Scientist: What surface of the target does this binder cover?

Colleague: A patch of loops and strand edges, with exposed prolines, on an SRPBCC domain-containing protein from Eubacteriales. The structures here are computed, and every effect on binding comes from a calculation rather than an experiment.

Scientist: The target sequence is MAYAEKTVFIERQVTEVFQFVLDGENNKLWRPTVKDIKRMEDKPVGVGTVFIQGMNGPNGMRINADYEIIECDMDKKIVFKVLNGPSLPIGTFSFETQDKGTKVTFSMNEASVIDPARDHHLQKVVDALTGLKEYLESRE

The starting minibinder, 93 residues long, is GITVDEFKKAVGVDKLEKKLEKLKDKLGKSYEQLKFLFDLAKGFLETLKAKGEEPTKEEQKKLRNIFKYIRQYLKGDKDAKKKLYKAYNNFMN

Backbone model:
Amino acid sequence: MAYAEKTVFIERQVTEVFQFVLDGENNKLWRPTVKDIKRMEDKPVGVGTVFIQGMNGPNGMRINADYEIIECDMDKKIVFKVLNGPSLPIGTFSFETQDKGTKVTFSMNEASVIDPARDHHLQKVVDALTGLKEYLESRE
Amino acid sequence: GITVDEFKKAVGVDKLEKKLEKLKDKLGKSYEQLKFLFDLAKGFLETLKAKGEEPTKEEQKKLRNIFKYIRQYLKGDKDAKKKLYKAYNNFMN
Repeated sequence: MAYAEKTVFIERQVTEVFQFVLDGENNKLWRPTVKDIKRMEDKPVGVGTVFIQGMNGPNGMRINADYEIIECDMDKKIVFKVLNGPSLPIGTFSFETQDKGTKVTFSMNEASVIDPARDHHLQKVVDALTGLKEYLESRE
Repeated sequence: GITVDEFKKAVGVDKLEKKLEKLKDKLGKSYEQLKFLFDLAKGFLETLKAKGEEPTKEEQKKLRNIFKYIRQYLKGDKDAKKKLYKAYNNFMN
């Protein structure tokens, strides 16, 4: 099983942070590898919502990384499942109010493969959480 | 060097694509994963062609591994899926 996680503290209220992350169309604002993203259906985001997401790949190639929200515990947890690729990783955002901000943990796991190089890749994915902190704390 | 079209012909990309589509129903869930990897490798070649570029020797090696392990999986090699995952990860790096 490949696994990685990252935790940051964001000086914003939990509902603001949670709602920003829940709307996957925001991913292009803070995840540097996201090329484009849009919600598949024009309905409120929740369990079953699919985002059509493209990532920047080798030599600028667009790589599908569509995902589905599979768990949504308001202001506490979002779990999503990647729908494309050989490993179909699961991602989890956990949110905890701490002092006057939010502690956010982002983790990725792939149950079917053991490969140290994949842990490194997943670590790069979750390390993008620093960009979420910077983006949200810089806006007025 | 080798052009994209010469590389695709040498590897048999079009023939492999036809075989993959013919086996779609038999492959079930595995079809989506194999098609993703096939389209990734083919799409990279088409990106190079659109830019007027040729695959480097390193790129050729990585792409040959992806196509090779797809073929091995289609022949029933039980280890091919693990090898495909490694080839995919190596290609993405």

How do they meet?

Colleague: Through binder helices 3 and 5. The binder's Gln33, Phe36, Leu37, Tyr85 and Tyr88 gather around target Pro86. Its Phe44, Phe91 and Met92 touch target Pro58, while its Lys51 and Glu53 hydrogen-bond to target Asn59.

Scientist: Taking that as the incumbent, our best design so far, what do binder mutations Gln33Lys, Phe36Tyr and Phe44Trp do together?

Colleague: Predicted binding is reduced. Tyr36 gains a hydrogen bond to target Asn64's backbone but leaves Ile63 and Pro86. Lys33 lacks glutamine's bond to target Pro86, Trp44 loses Met61, and Glu53 releases Asn59. The losses may outweigh the gain.

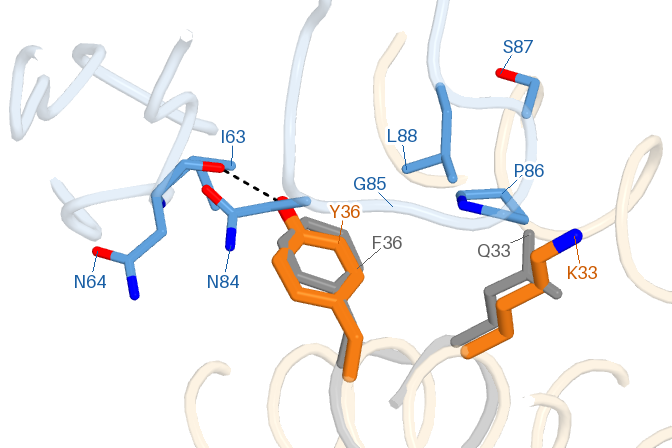
Phe36Tyr and Gln33Lys near target Asn64 and Pro86, with old side chains gray, new ones orange and target residues blue. Here and below, any dashes link polar atoms that lie close in one sampled model; the text follows the consensus of the predictions, so the two can differ.

Scientist: What about Phe36Tyr with Leu40Arg and Glu53Met?

Colleague: Predicted binding is sharply reduced, with no reliable pose. Arginine brings charge where leucine touched the target's nonpolar Met61 and Ile63, and methionine cannot replace glutamate's bond to Asn59. Either could hurt.

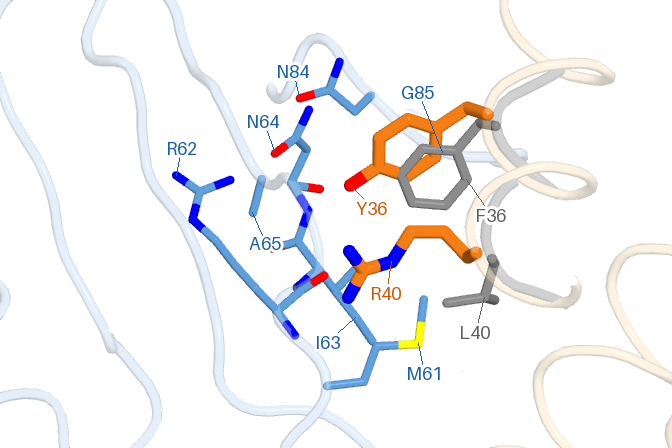
Leu40Arg and Phe36Tyr, overlaid on the earlier pose, near target Met61, Ile63 and Asn64.

Scientist: And Phe36Tyr with Thr47Val and Tyr85Phe?

Colleague: This mutant improves predicted binding and becomes the incumbent. Val47 rests on target Met61, which threonine only grazed, a sensible nonpolar pairing. Yet Tyr36 loses target Ile63 and Asn64, and Phe85 keeps only Pro86, giving up hydrogen bonds to Glu110 and Arg118. The contacts don't readily explain the gain.

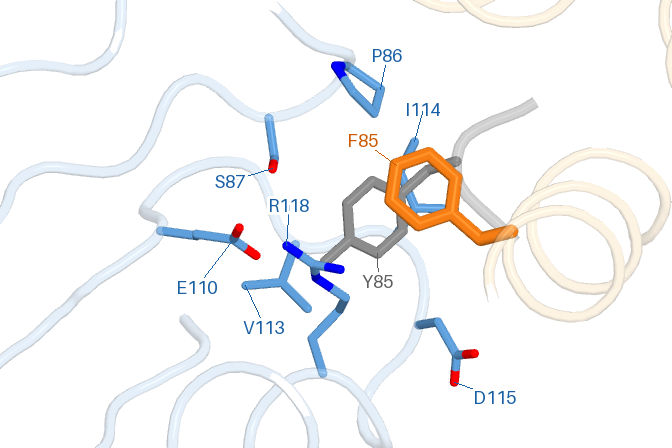
Tyr85Phe near target Pro86, Glu110 and Arg118.

Scientist: What does Phe91Glu do to that design?

Colleague: It greatly reduces predicted binding, and the placement becomes uncertain. The phenyl ring lay against target Pro58, and a carboxylate is probably a poor partner for proline's hydrocarbon ring.

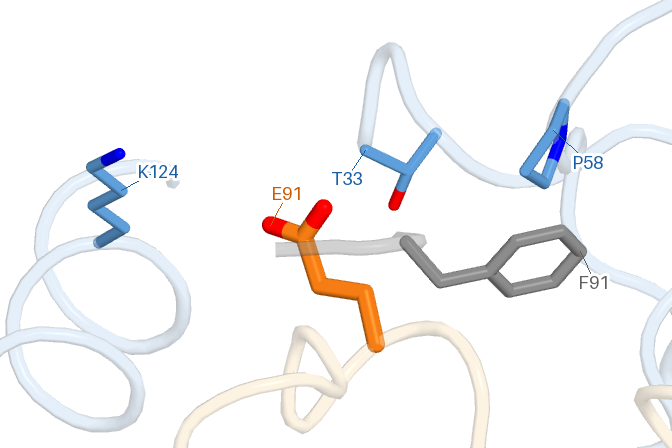
Phe91Glu, overlaid on the earlier pose, near target Pro58.

Scientist: How does Lys51Pro fare?

Colleague: Predicted binding is reduced. Lysine hydrogen-bonded to target Asn59, including its backbone, whereas proline makes no lasting contact. It has no donor to offer and may also distort helix 3.

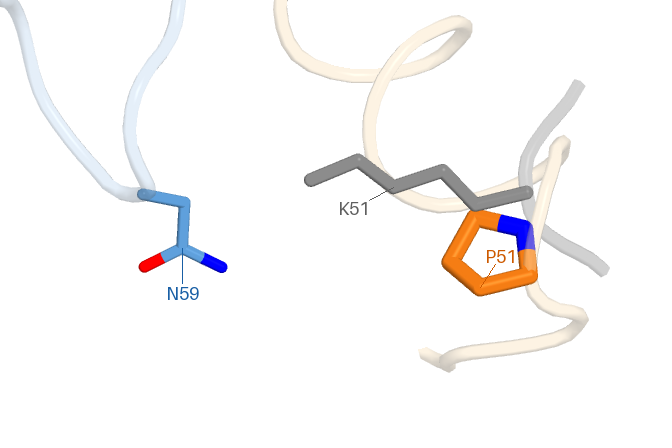
Lys51Pro beside target Asn59.

Scientist: And Phe91Tyr?

Colleague: Predicted binding is heavily reduced, leaving no trustworthy pose. Only a hydroxyl is added to the ring on target Pro58. Together with the glutamate result, that suggests this spot tolerates polar groups badly.

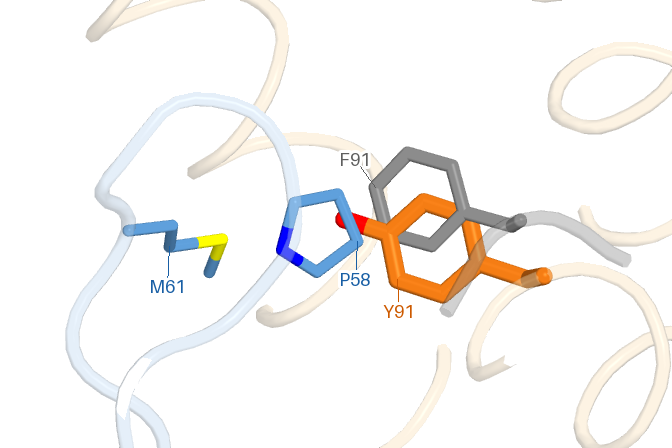
Phe91Tyr near target Pro58 and Met61.

Scientist: What happens with Gln33Lys, Leu40Val and Leu48Asn?

Colleague: Predicted binding is improved, and all three carry forward. Asn48 hydrogen-bonds to target Asn59, which leucine hardly reached. Val40 touches target Ile63 as well as Met61, Lys33 preserves the bond to Pro86's backbone, and Tyr36 now bonds to Asn64's backbone. The added polar pairings may help, though no mutation can be credited alone.

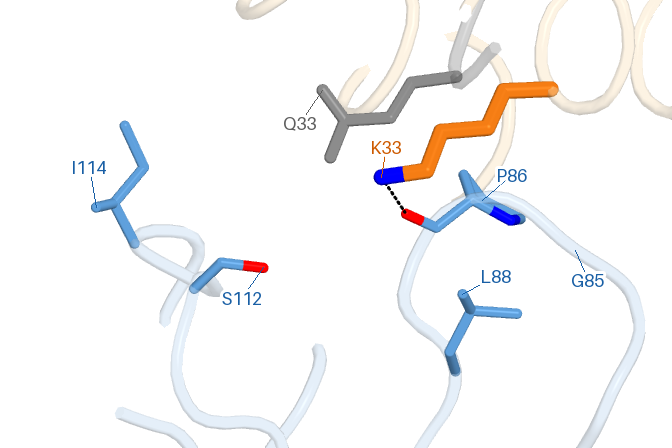
Gln33Lys near target Pro86 and Leu88.

Scientist: Suppose we add Lys33Ile, Asn48Tyr and Phe91Met?

Colleague: Predicted binding is much reduced, and no dependable pose emerges. Isoleucine cannot donate lysine's bond to target Pro86, tyrosine is far bulkier than the asparagine at target Asn59, and methionine removes the ring from Pro58. Any could be responsible.

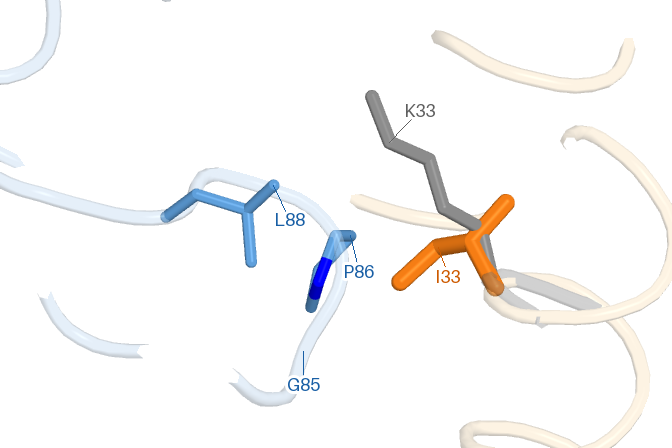
Lys33Ile, overlaid on the earlier pose, near target Pro86 and Leu88.

Scientist: Or Tyr36Ala, Lys51Leu and Met92Tyr?

Colleague: Again predicted binding is strongly reduced, without a settled pose. Alanine cannot span the target from Asn64 to Pro86 as tyrosine did, leucine cannot hydrogen-bond to Asn59, and a rigid tyrosine may fit Pro58 and Ile63 less well than flexible methionine.

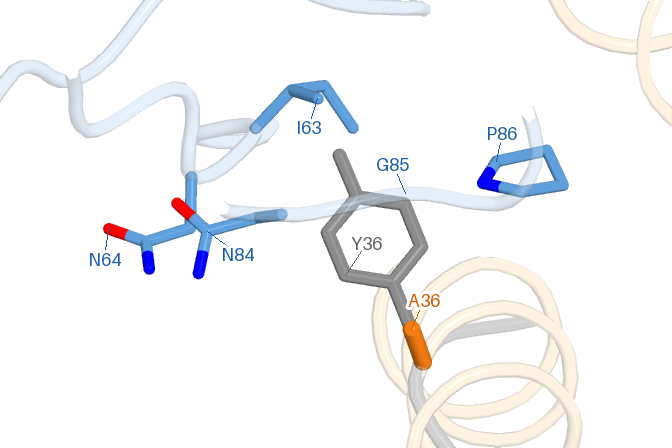
Tyr36Ala, overlaid on the earlier pose, near target Asn64, Asn84 and Pro86.

Scientist: What about Leu37Phe alone?

Colleague: That reduces predicted binding. Both side chains touch target Pro86, but neighboring Tyr36 loses its hold on target Asn64. Perhaps the larger ring nudges the helix.

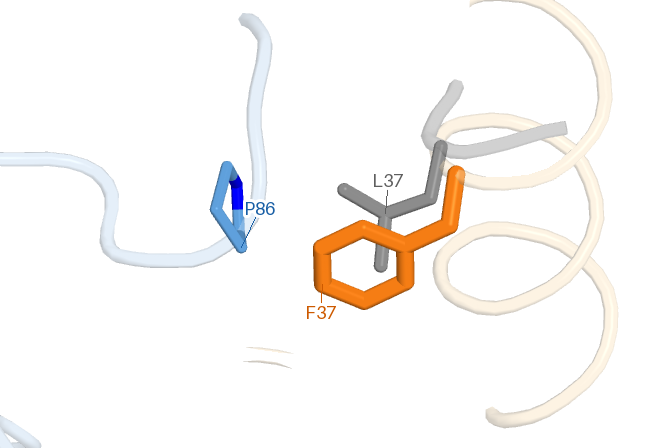
Leu37Phe beside target Pro86.

Scientist: And Leu37Gln?

Colleague: Predicted binding is improved, so Gln37 joins the incumbent. It still touches target Pro86, and the contacts offer no explanation: binder Lys51 and Lys82 even lose some packing. A slender, polar side chain may simply suit this position.

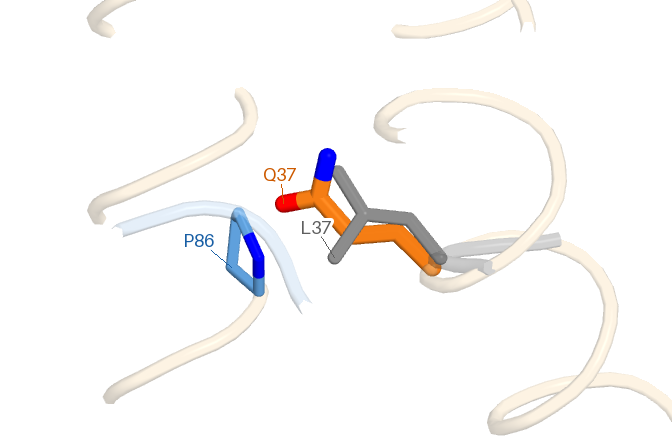
Leu37Gln beside target Pro86.

Scientist: How about Tyr36Phe, Val40Tyr and Phe44Val?

Colleague: They leave predicted binding severely reduced and the pose unresolved. Phe36 lacks the hydroxyl that bonded to target Asn64, Tyr40 may crowd Met61 and Ile63, and Val44 offers less surface to Pro58 and Asn59.

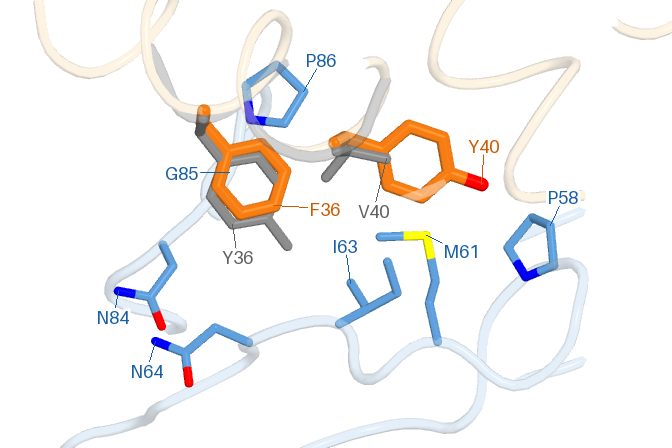
Tyr36Phe and Val40Tyr, overlaid on the earlier pose, near target Met61, Ile63 and Asn64.

Scientist: And Val40Trp with Asn48Phe and Lys86Arg?

Colleague: Predicted binding is greatly reduced, and the binder sits differently. Trp40 trades valine's packing on target Met61 and Ile63 for a glancing touch of Arg62 and Asn64. Phe48 loses the bond to target Asn59, and Arg86 finds no stable partner. Added bulk may be displacing helix 3.

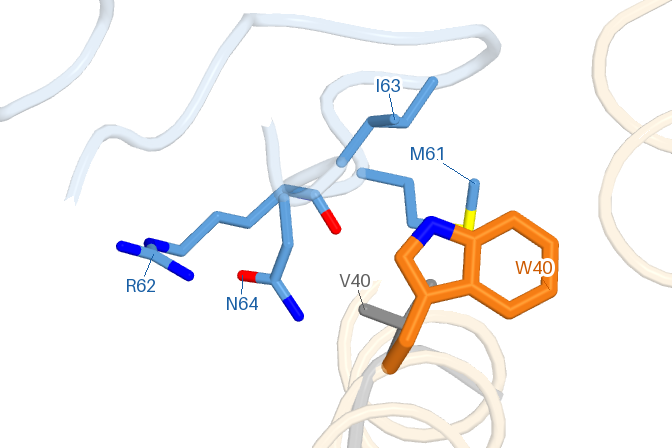
Val40Trp near target Met61 to Asn64, with the old binder overlaid on the new pose.

Scientist: What does Phe85Trp do?

Colleague: It reduces predicted binding. In this incumbent, Phe85 touches target Pro86, Ser87, Val113 and Arg118, and tryptophan touches the same residues. The contacts don't show why it fares worse, though its size may strain the fit.

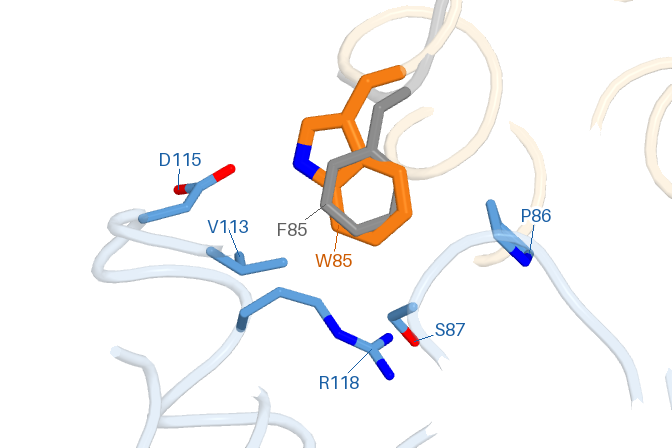
Phe85Trp among target Pro86, Ser87, Val113 and Arg118.

Scientist: And Phe85Leu?

Colleague: Predicted binding is essentially unchanged, so the incumbent keeps Phe85. Leucine retains only target Pro86, suggesting that this nonpolar contact matters more than the ring's wider reach.

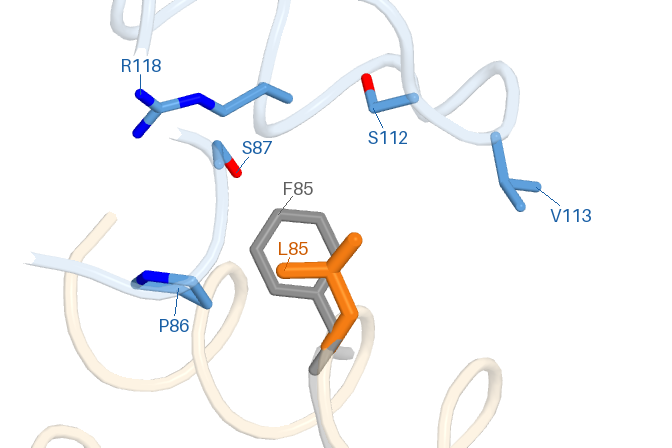
Phe85Leu near target Pro86, Ser87 and Val113.

Scientist: What about Asn93Phe, at the binder's C-terminus?

Colleague: Here predicted binding is improved, giving a new incumbent. Asparagine had no consistent partner, whereas phenylalanine lies against target His121. Binder Lys86 also gains a salt bridge to target Asp115 and a hydrogen bond to Ile114's backbone. The ring plausibly anchors this end of the binder.

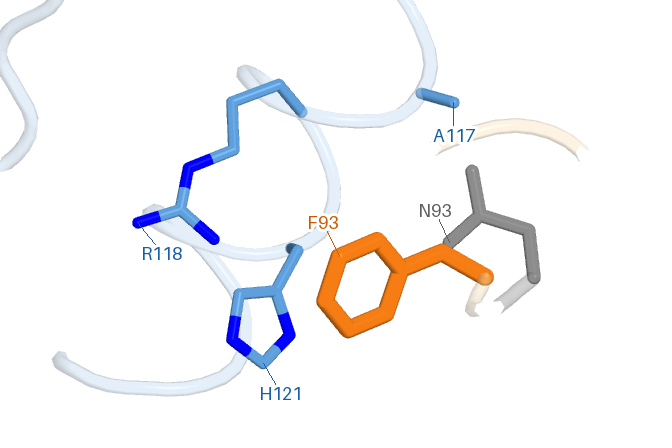
Asn93Phe near target Ala117, Arg118 and His121.

Scientist: How does Val40Gln compare?

Colleague: Predicted binding is reduced. Valine was touching target Ile63, and glutamine shifts to Met61. A polar amide probably suits this greasy pair less well.

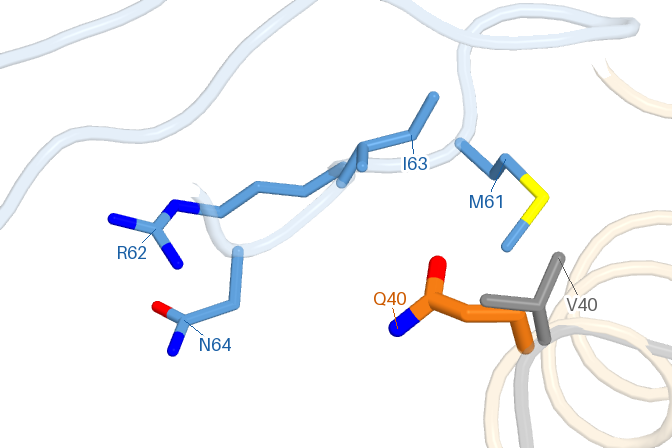
Val40Gln near target Met61 and Ile63.

Scientist: And Lys33His, Tyr36Ala and Phe93Ser together?

Colleague: The reduction in predicted binding is large. His33 keeps the bond to target Pro86 but loses packing there and on Leu88. Ala36 gives up target Asn64 and Asn84, and Ser93 leaves His121. Binder Lys51 and Glu53 also lose bonds to Asn59, so the damage appears widespread.

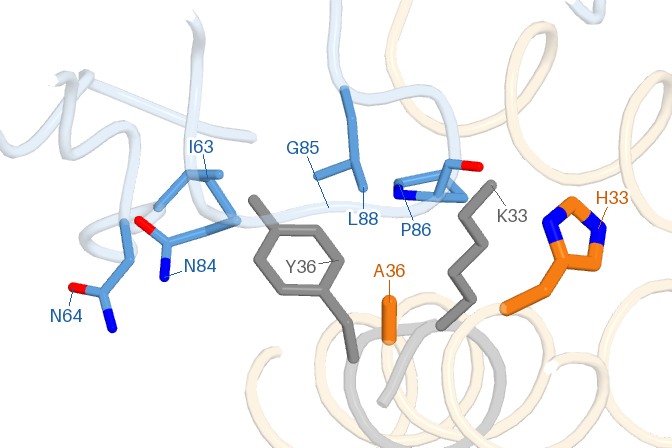
Tyr36Ala and Lys33His near target Asn64, Pro86 and Leu88.

Scientist: What of Lys33Arg, Tyr36Phe and Gly43Ser?

Colleague: Predicted binding is reduced. Arg33 and Phe36 lose the backbone hydrogen bonds to target Pro86 and Asn64, while Ser43, like glycine, only skims Met61. Binder Lys51 and Glu53 again lose bonds to Asn59. New bonds from Phe44 and Asn89 apparently don't compensate.

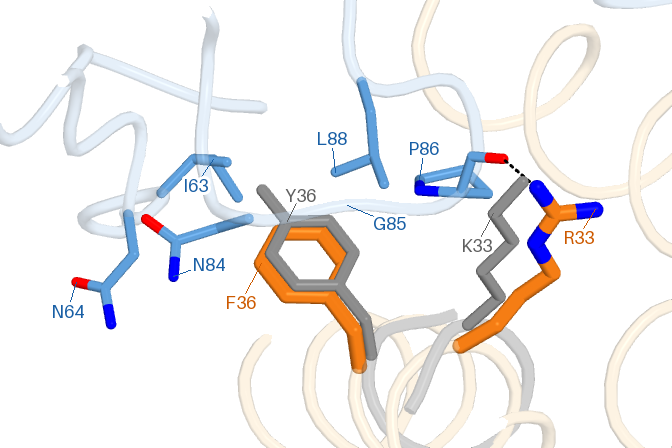
Tyr36Phe and Lys33Arg near target Asn64, Pro86 and Leu88.

Scientist: Which design is best overall?

Colleague: The incumbent carrying Gln33Lys, Phe36Tyr, Leu37Gln, Leu40Val, Thr47Val, Leu48Asn, Tyr85Phe and Asn93Phe. Its modelled interface is confident, and predicted binding is greatly improved over the start.

Its sequence is GITVDEFKKAVGVDKLEKKLEKLKDKLGKSYEKLKYQFDVAKGFLEVNKAKGEEPTKEEQKKLRNIFKYIRQYLKGDKDAKKKLFKAYNNFMF

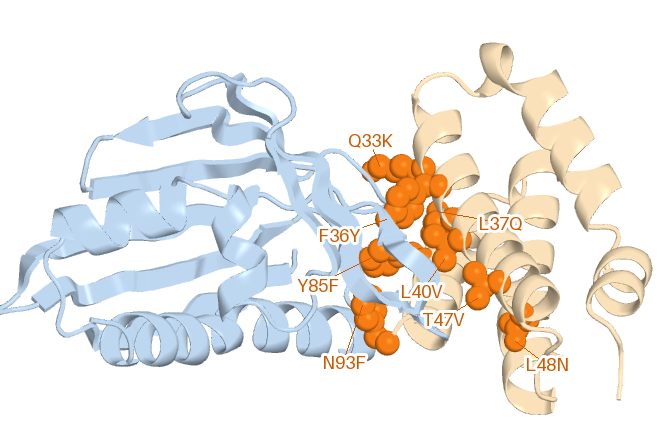
The whole final complex, with the target pale blue, the binder pale orange and side chains that differ from the start as orange spheres.

Scientist: So what does this target want from a binder?

Colleague: The predictions favor nonpolar cover for its prolines: binder Phe44, Phe91 and Met92 on Pro58, and Tyr88 with phenylalanine or leucine at 85 on Pro86. Compact valines at 40 and 47 suit target Ile63 and Met61. Around these, they favor hydrogen bonds from Lys33 and Tyr36 to the target backbone, and from Asn48, Lys51 and Glu53 to target Asn59. Several of these preferences rest on combined mutations. Single mutations support glutamine at 37 and phenylalanine at 93, against target His121.

They argue against polar groups at 91, glutamine at 40, proline at 51, and larger rings at 37 or 85. Less certainly, they also disfavor bulk or charge at 40, aromatics at 48, and trimming Tyr36.